# Fitting a helical minibinder to a CpsD/CapB family tyrosine kinase

A surface that mixes charges, nonpolar side chains and exposed backbone poses a delicate chemical problem: a partner must cover the greasy parts while compensating polar groups for the water they lose. The site considered here, on a CpsD/CapB family tyrosine-protein kinase from Betaproteobacteria, is such a surface, and its partner is a 78-residue minibinder.

Target sequence: MPTVWMISGNKGSVGKSAISIALIQTLLTANGESSVSVIDGDRRTPDVHRICLRRLPAKVLDFRRLRPDSPQSMVEDDYFDELYRKLRISDHVVINTPDGADDQLMGWFDSTLQCTESLSQSEDDIDVHFKFLYVMNTGEDGLEYLTQLAARFQMLYPVRNLYFGSVERFRAFNEIYAQQFKAVLDFPVLHAYEYDNIKRYRLLPQDFVDLKWSRAMPDVVTPRVLSRKRVQDWLAEANDTFSVPMYEDSSNLNQGISE

Starting binder: SSDLDKIEKYAEKILAEVKKLDDEYEFQEFKNLIDKVKRKMKAKGLSSLDDFKKLFRKAAKKAFGDDEAVEKILKKLQ

Backbone model:
Amino acid sequence: MPTVWMISGNKGSVGKSAISIALIQTLLTANGESSVSVIDGDRRTPDVHRICLRRLPAKVLDFRRLRPDSPQSMVEDDYFDELYRKLRISDHVVINTPDGADDQLMGWFDSTLQCTESLSQSEDDIDVHFKFLYVMNTGEDGLEYLTQLAARFQMLYPVRNLYFGSVERFRAFNEIYAQQFKAVLDFPVLHAYEYDNIKRYRLLPQDFVDLKWSRAMPDVVTPRVLSRKRVQDWLAEANDTFSVPMYEDSSNLNQGISE
Amino acid sequence: SSDLDKIEKYAEKILAEVKKLDDEYEFQEFKNLIDKVKRKMKAKGLSSLDDFKKLFRKAAKKAFGDDEAVEKILKKLQ
């Protein structure tokens, strides 16, 4: 049963690319190297695409071209066709969304949900699960958009990006909104040095840990043992964090809630 | 000689033909599709090479449509 992962967040830099990359790696580790496809909606800084394109099917789709009041435009149809193609070849599709396209994205999400529901009623088609990760900084600006998404989509998980501060720094979210959600995810911090090198060398995090670049990139300096350890520890923490939304539909992993 | 070994060898032939297209994106797509078909076979209790060929051809047509390069590859590997 294929799953679409929508990596969303408020306006401004909230680190969606880092969450996207960590989730992609977690899914590959759990489900196999051929289980994931990627849509990077950020044409300006397509870091997710650059990191993924040598290892898995990845495309850039400029989501700023979407029109929220015209769901049957050729752009929306083309973008749905690309998602549908990826759903046919992968059990997981991860979609990184750009900053500042909230209205465009909301319209496309609604149209995509309607299209997949219509296709799932065919005997030759597949059921699709949509899971939303909503990435936050410590500010209040994105919390109204979060409530709009939560009102429309059942499988939504707020993500506190701890790069912006410890859990208690997310005061407005913690005080007003956190109790509405079954699970809130705390995303671990990676040092900027390691993250910048992952982006610079266009490596999935596990490839950075495993030194899997030497023939393709002869000018790459071998990372320090401590840098590899930091990335490995970061992945272990991210894997634990993402296990919650990954296994929400599994009765085995949700037994504590169902009891 | 298990049917799994025959399926793996056939999958390697598919990827070798796709690699001749010199398109990394399409190579990654075929890798994903092969693995998805293997998982579908396991879920259905299917294990023969003939079952893999039939399921892969059907899945490739659904995923890629009537792409001429795909059809040529499928014809070569009957």

All structures and binding effects described here come from computation, not measurement.

The binder's second helix lies across the target's P57 and I89, and its third approaches the target's R85 and R88. Each mutant is built on, and compared with, the best design so far, called the incumbent.

## K19A

The binder's K19, in the first helix, makes no lasting contact with the target. The K19A mutant will presumably bind on par with the incumbent. Alanine makes no contact either, so the lysine's charge seems dispensable. The starting design stays.

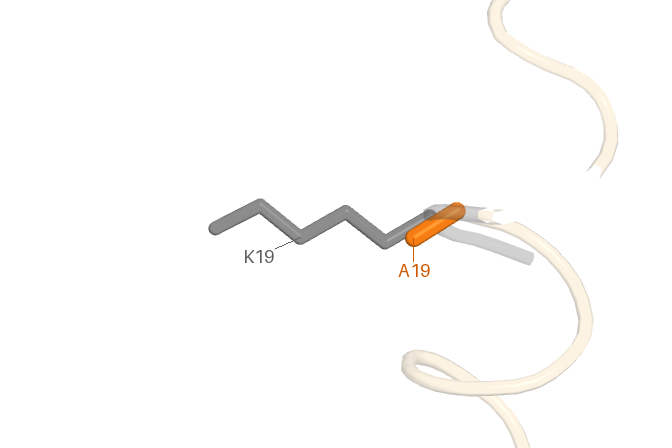
K19A, with no target residue near enough to draw; close-ups show the old side chain in gray, the new in orange and target residues in blue. These views use one predicted model apiece and draw its polar contacts as dashes; the text follows the consensus of the predictions, so the two can differ.

## L33M

The binder's L33, in the second helix, rests against the target's I89. Modeling suggests that with L33M the binder loses much of its affinity, and the change is rejected. The mutant cannot be placed reliably on the target, so its contacts are unknown. Methionine is also nonpolar, but it is longer and more flexible, and this position may need leucine's branched shape.

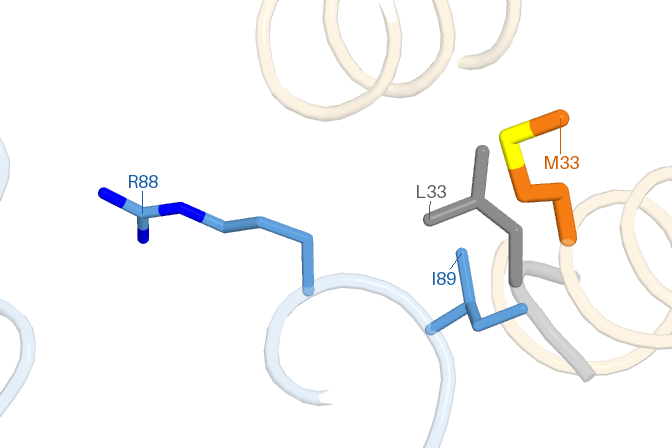
L33M beside the target's R88 and I89.

## L55N

The binder's L55 sits in the third helix, out of steady reach of the target. For L55N, the prediction is that binding improves. Asparagine does not engage the target either, so contacts cannot explain the gain, which may arise within the binder itself. This mutant becomes the incumbent.

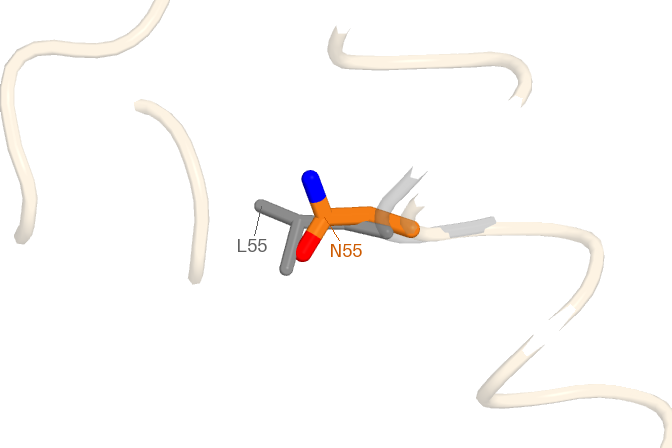
L55N, with no target residue close enough to appear.

## E29Y

The binder's E29, in the second helix, lies against the target's P57 and I89 and forms a salt bridge with R85, although the like-charged E82 is near. E29Y leaves the binder much weaker in the model and is discarded.

Tyrosine leans on the target's R85 and I89 and hydrogen-bonds to the R85 backbone, but the salt bridge is gone. Despite some new contacts elsewhere, the binder's N32 loses its hydrogen bonds to the target's V36 and S90, and the binder's K36 its bond to the L87 backbone. The ring probably both removes a useful charge and unsettles its neighbors.

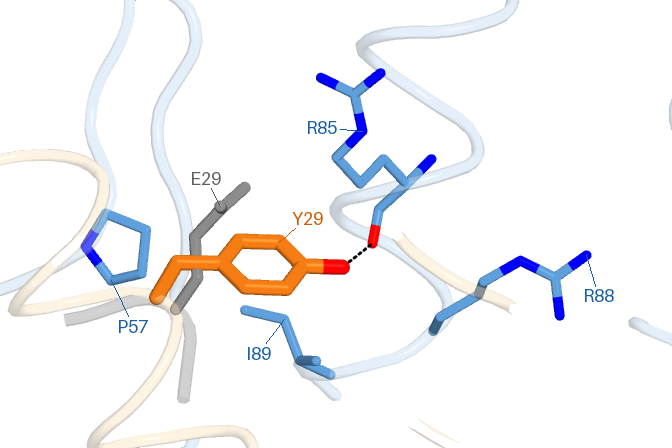
E29Y among the target's P57, R85, R88 and I89.

## K31Q and R39Y

In the binder's second helix, K31 only grazes the target's S34, while R39 forms a salt bridge with the target's D91. The double mutant is expected to bind far more weakly than the incumbent and is set aside.

Q31 still grazes S34, and Y39 finds no steady partner. The lost arginine pairing is a plausible cause, but the binder's K36 takes over the bridge to D91, so the contacts explain the drop only partly. Neither change is tested alone.

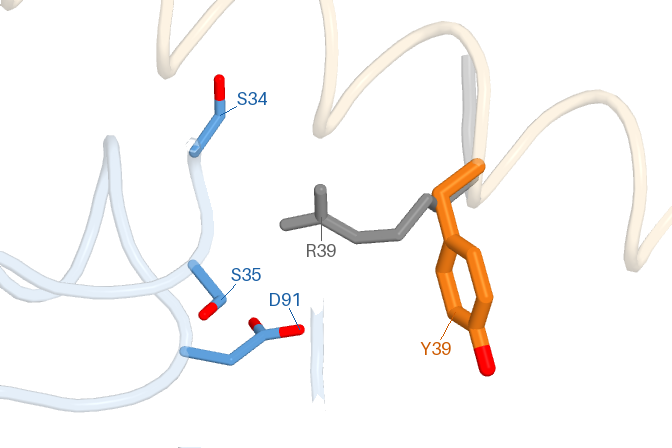
R39Y near the target's S34, S35 and D91.

## Y25T and E29H

The binder's Y25, also in the second helix, covers the target's P57, A58 and K59 and hydrogen-bonds to E82 and K86; the binder's E29 pairs with the target's R85. With Y25T and E29H together, modeled affinity falls steeply, and the incumbent stands.

No trustworthy complex emerges. Threonine has much less reach than tyrosine, and histidine cannot supply a negative charge. Either could matter, and their effects cannot be separated.

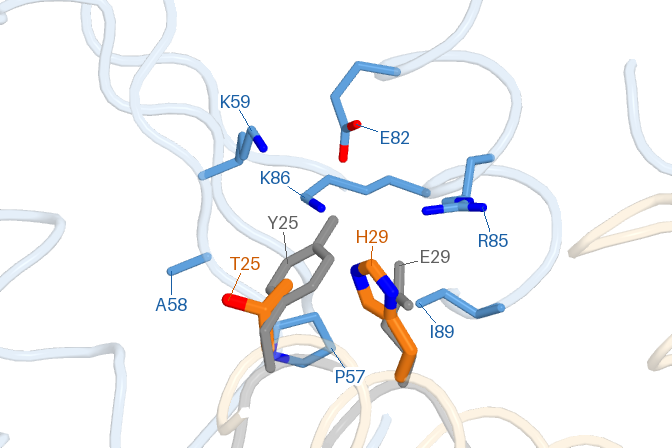
Y25T and E29H with the target's P57, A58, K59, E82, R85, K86 and I89.

## N32I

The binder's N32, midway along the second helix, nestles among the target's S34, P57 and I89, hydrogen-bonding to S90 and the V36 backbone. The predicted consequence of N32I is that binding worsens sharply, so asparagine stays.

The model settles on no dependable binding mode. Isoleucine might seem suited to P57 and I89, but it lacks an amide and would probably cover the target's polar groups without satisfying them.

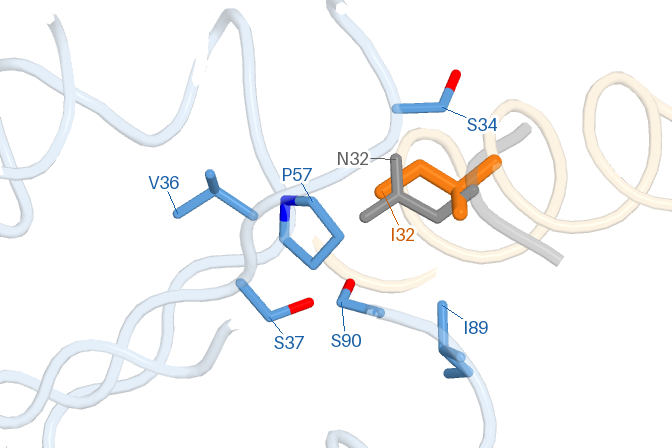
N32I amid the target's S34, V36, S37, P57, I89 and S90.

## E24L and Y25N

Early in the binder's second helix, E24 just brushes the target's L53 and R54, while Y25 spreads over P57, A58 and K59 and bonds to E82 and K86. E24L with Y25N makes for a stronger binder in the calculations.

L24 settles against the target's L53, a natural nonpolar match. N25 gives up the ring's coverage but keeps a hydrogen bond to K86 and adds one to the A58 backbone. The binder's Q28 gains a bond to the target's L53 backbone, and the binder's E29 now pairs with K86 while resting against R85, although the binder's K36 lets go of the L87 backbone. The smaller side chain may let the helix seat better, but the credit belongs to the pair. Both changes join L55N in the new incumbent.

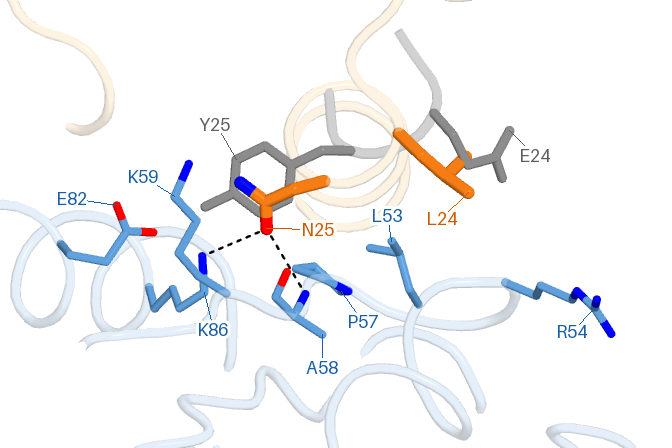
E24L and Y25N with the target's L53, R54, P57, A58, K59, E82 and K86.

## E29V

The binder's E29 now touches the target's P57, R85 and I89 and forms its salt bridge with K86. The E29V mutant will presumably bind far less tightly than the incumbent and is not kept.

Valine retains P57 and I89 but engages neither basic residue. The binder's N25 also loses its bond to K86, and its Q28 the bond to the L53 backbone. Nonpolar contact alone seems a poor substitute for a charged tip.

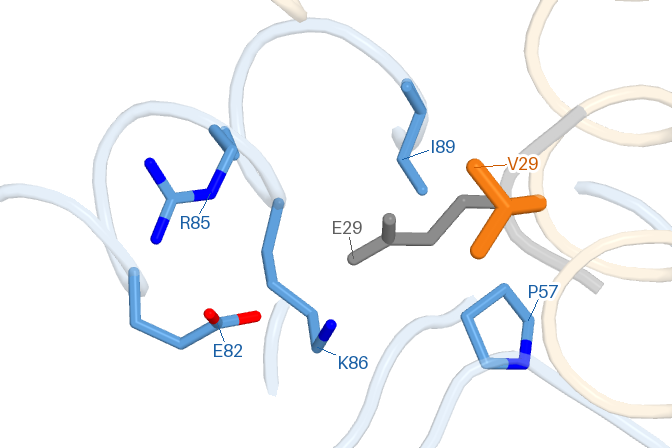
E29V facing the target's P57, E82, R85, K86 and I89.

## K9A

The binder's K9, in the first helix, has no regular partner on the target. Modeling suggests that the binder retains its affinity upon K9A. Alanine likewise stays clear of the interface, which probably explains the tolerance. The incumbent is unchanged.

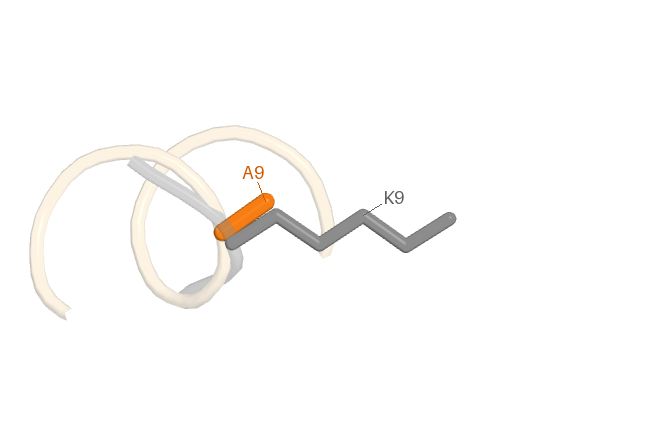
K9A, with no target residue within drawing range.

## D3E

The binder's D3, near the start of the first helix, holds no steady contact with the target. With D3E, predicted binding holds. Glutamate preserves the charge and also stays off the target, and minor contact shifts at the binder's N25 and Q28 appear to count for little. The change is not carried forward.

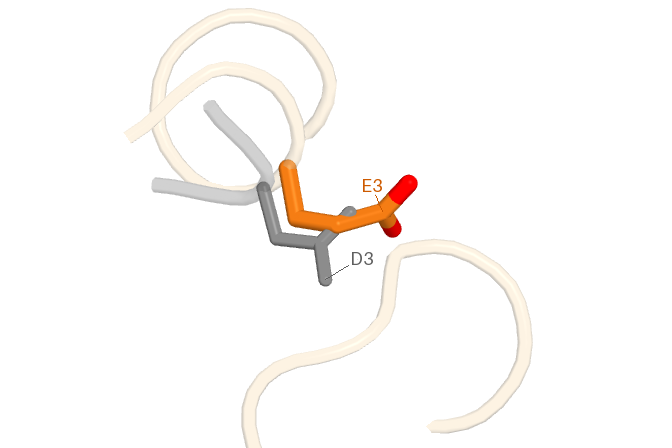
D3E, with no target residue nearby to show.

## Q28K and F64Q

The binder's Q28, in the second helix, lies along the target's R55, L56 and P57 and hydrogen-bonds to the backbone of L53 and R54. Its F64, in the third helix, rests on the target's R85. Q28K with F64Q leaves a binder computed to be much weaker, and both are dropped.

K28 keeps most of glutamine's contacts but loses the L53 bond, and Q64 hardly reaches R85. A positive charge beside the target's arginines may be unwelcome, and losing the aromatic face may cost as well; this mutant cannot apportion the blame.

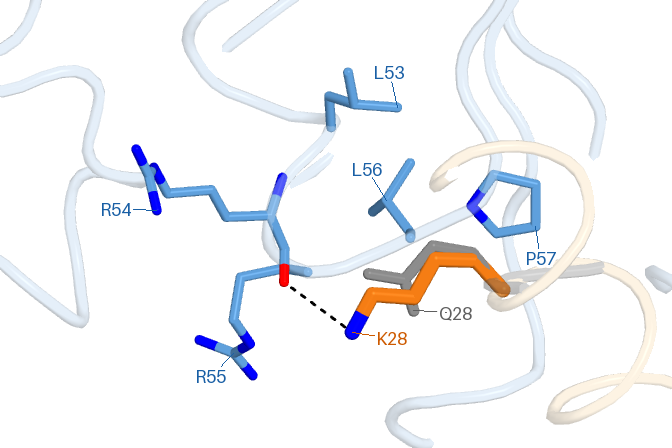
Q28K along the target's L53, R54, R55, L56 and P57.

## E29Q and N32F

The binder's E29 pairs with the target's K86, and its N32 now hydrogen-bonds to S90 and the backbone of S34 and V36. This mutant is expected to show weaker binding than the incumbent, which remains in place.

Q29 turns the salt bridge into a neutral hydrogen bond. F32 spreads over the target's E33, S34, L56, P57 and I89 but forms no hydrogen bonds, and the binder's R39 parts from the target's D91. The predicted loss is milder than for N32I on an earlier incumbent, perhaps because the ring's broad contact repays some of the missing polar bonds.

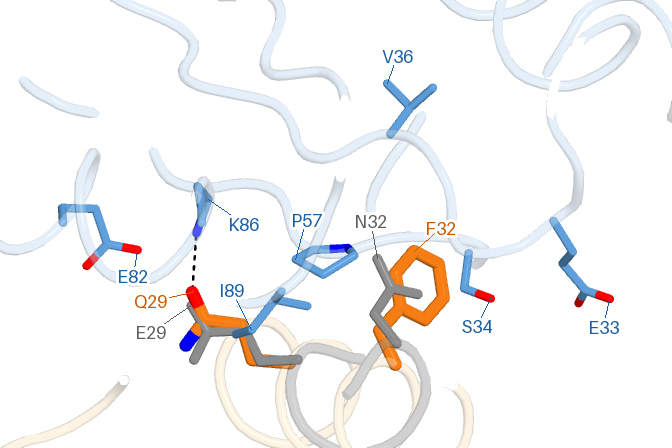
E29Q and N32F with the target's E33, S34, V36, P57, E82, K86 and I89.

## E29I

The binder's E29 spans the target's P57 and I89 and the basic R85 and K86. For E29I, the computed outcome is much poorer binding, so glutamate is retained.

Like valine, isoleucine keeps only P57 and I89. The binder's N25 gains contacts, but its N32 loses the bonds to the target's backbone. Extra nonpolar bulk apparently cannot replace the ion pair.

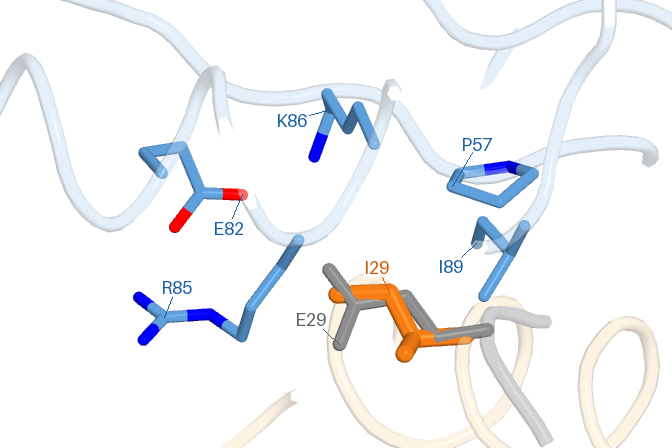
E29I next to the target's P57, E82, R85, K86 and I89.

## L24F and E29W

The binder's L24 sits against the target's L53, and its E29 bridges to K86. L24F with E29W leaves the binder far weaker by prediction, and neither is adopted.

No credible placement on the target is found. Tryptophan removes the charge, as every earlier replacement at this position does, and may crowd the interface. Whether phenylalanine alone would be tolerated remains open.

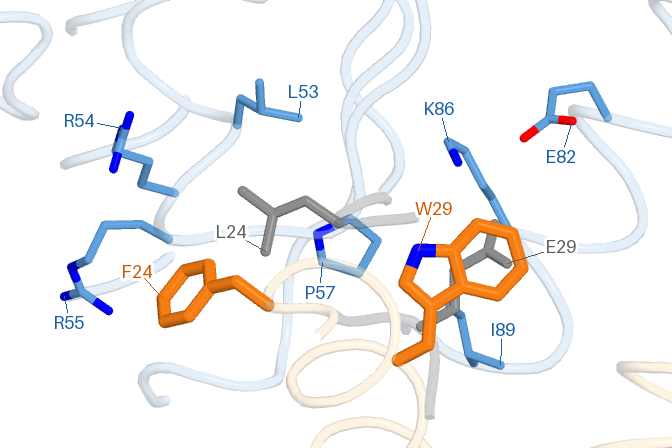
L24F and E29W with the target's L53, R54, R55, P57, E82, K86 and I89.

## What this target asks of a binder

The best design carries E24L, Y25N and L55N. It is predicted to bind far better than the starting design, with a confidently modeled interface.

Final binder: SSDLDKIEKYAEKILAEVKKLDDLNEFQEFKNLIDKVKRKMKAKGLSSLDDFKKNFRKAAKKAFGDDEAVEKILKKLQ

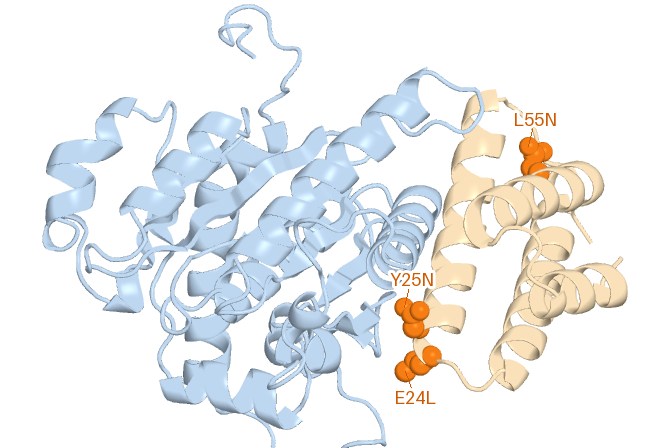
The final complex, with the target in pale blue, the binder in pale orange and side chains that differ from the start as orange spheres.

The predictions favor an interface carried by the binder's second helix. Position 29 calls for glutamate, which can lie across the target's P57 and I89 and still pair with R85 or K86. Position 32 suits a small amide that bonds to the target's backbone and S90, and position 33 prefers leucine to methionine against I89.

Leucine at 24, against the target's L53, and asparagine at 25, bonding to A58 and K86, are favored as a pair. The binder's Q28 along the target's backbone, R39 opposite D91 and F64 on R85 are worth keeping, though each is altered only alongside another change. Away from the interface, asparagine is favored at binder position 55 for reasons unclear, and the first helix tolerates the changes tried.

Above all, the predictions argue against trading the charge at 29 or the hydrogen bonds at 32 for nonpolar or aromatic bulk.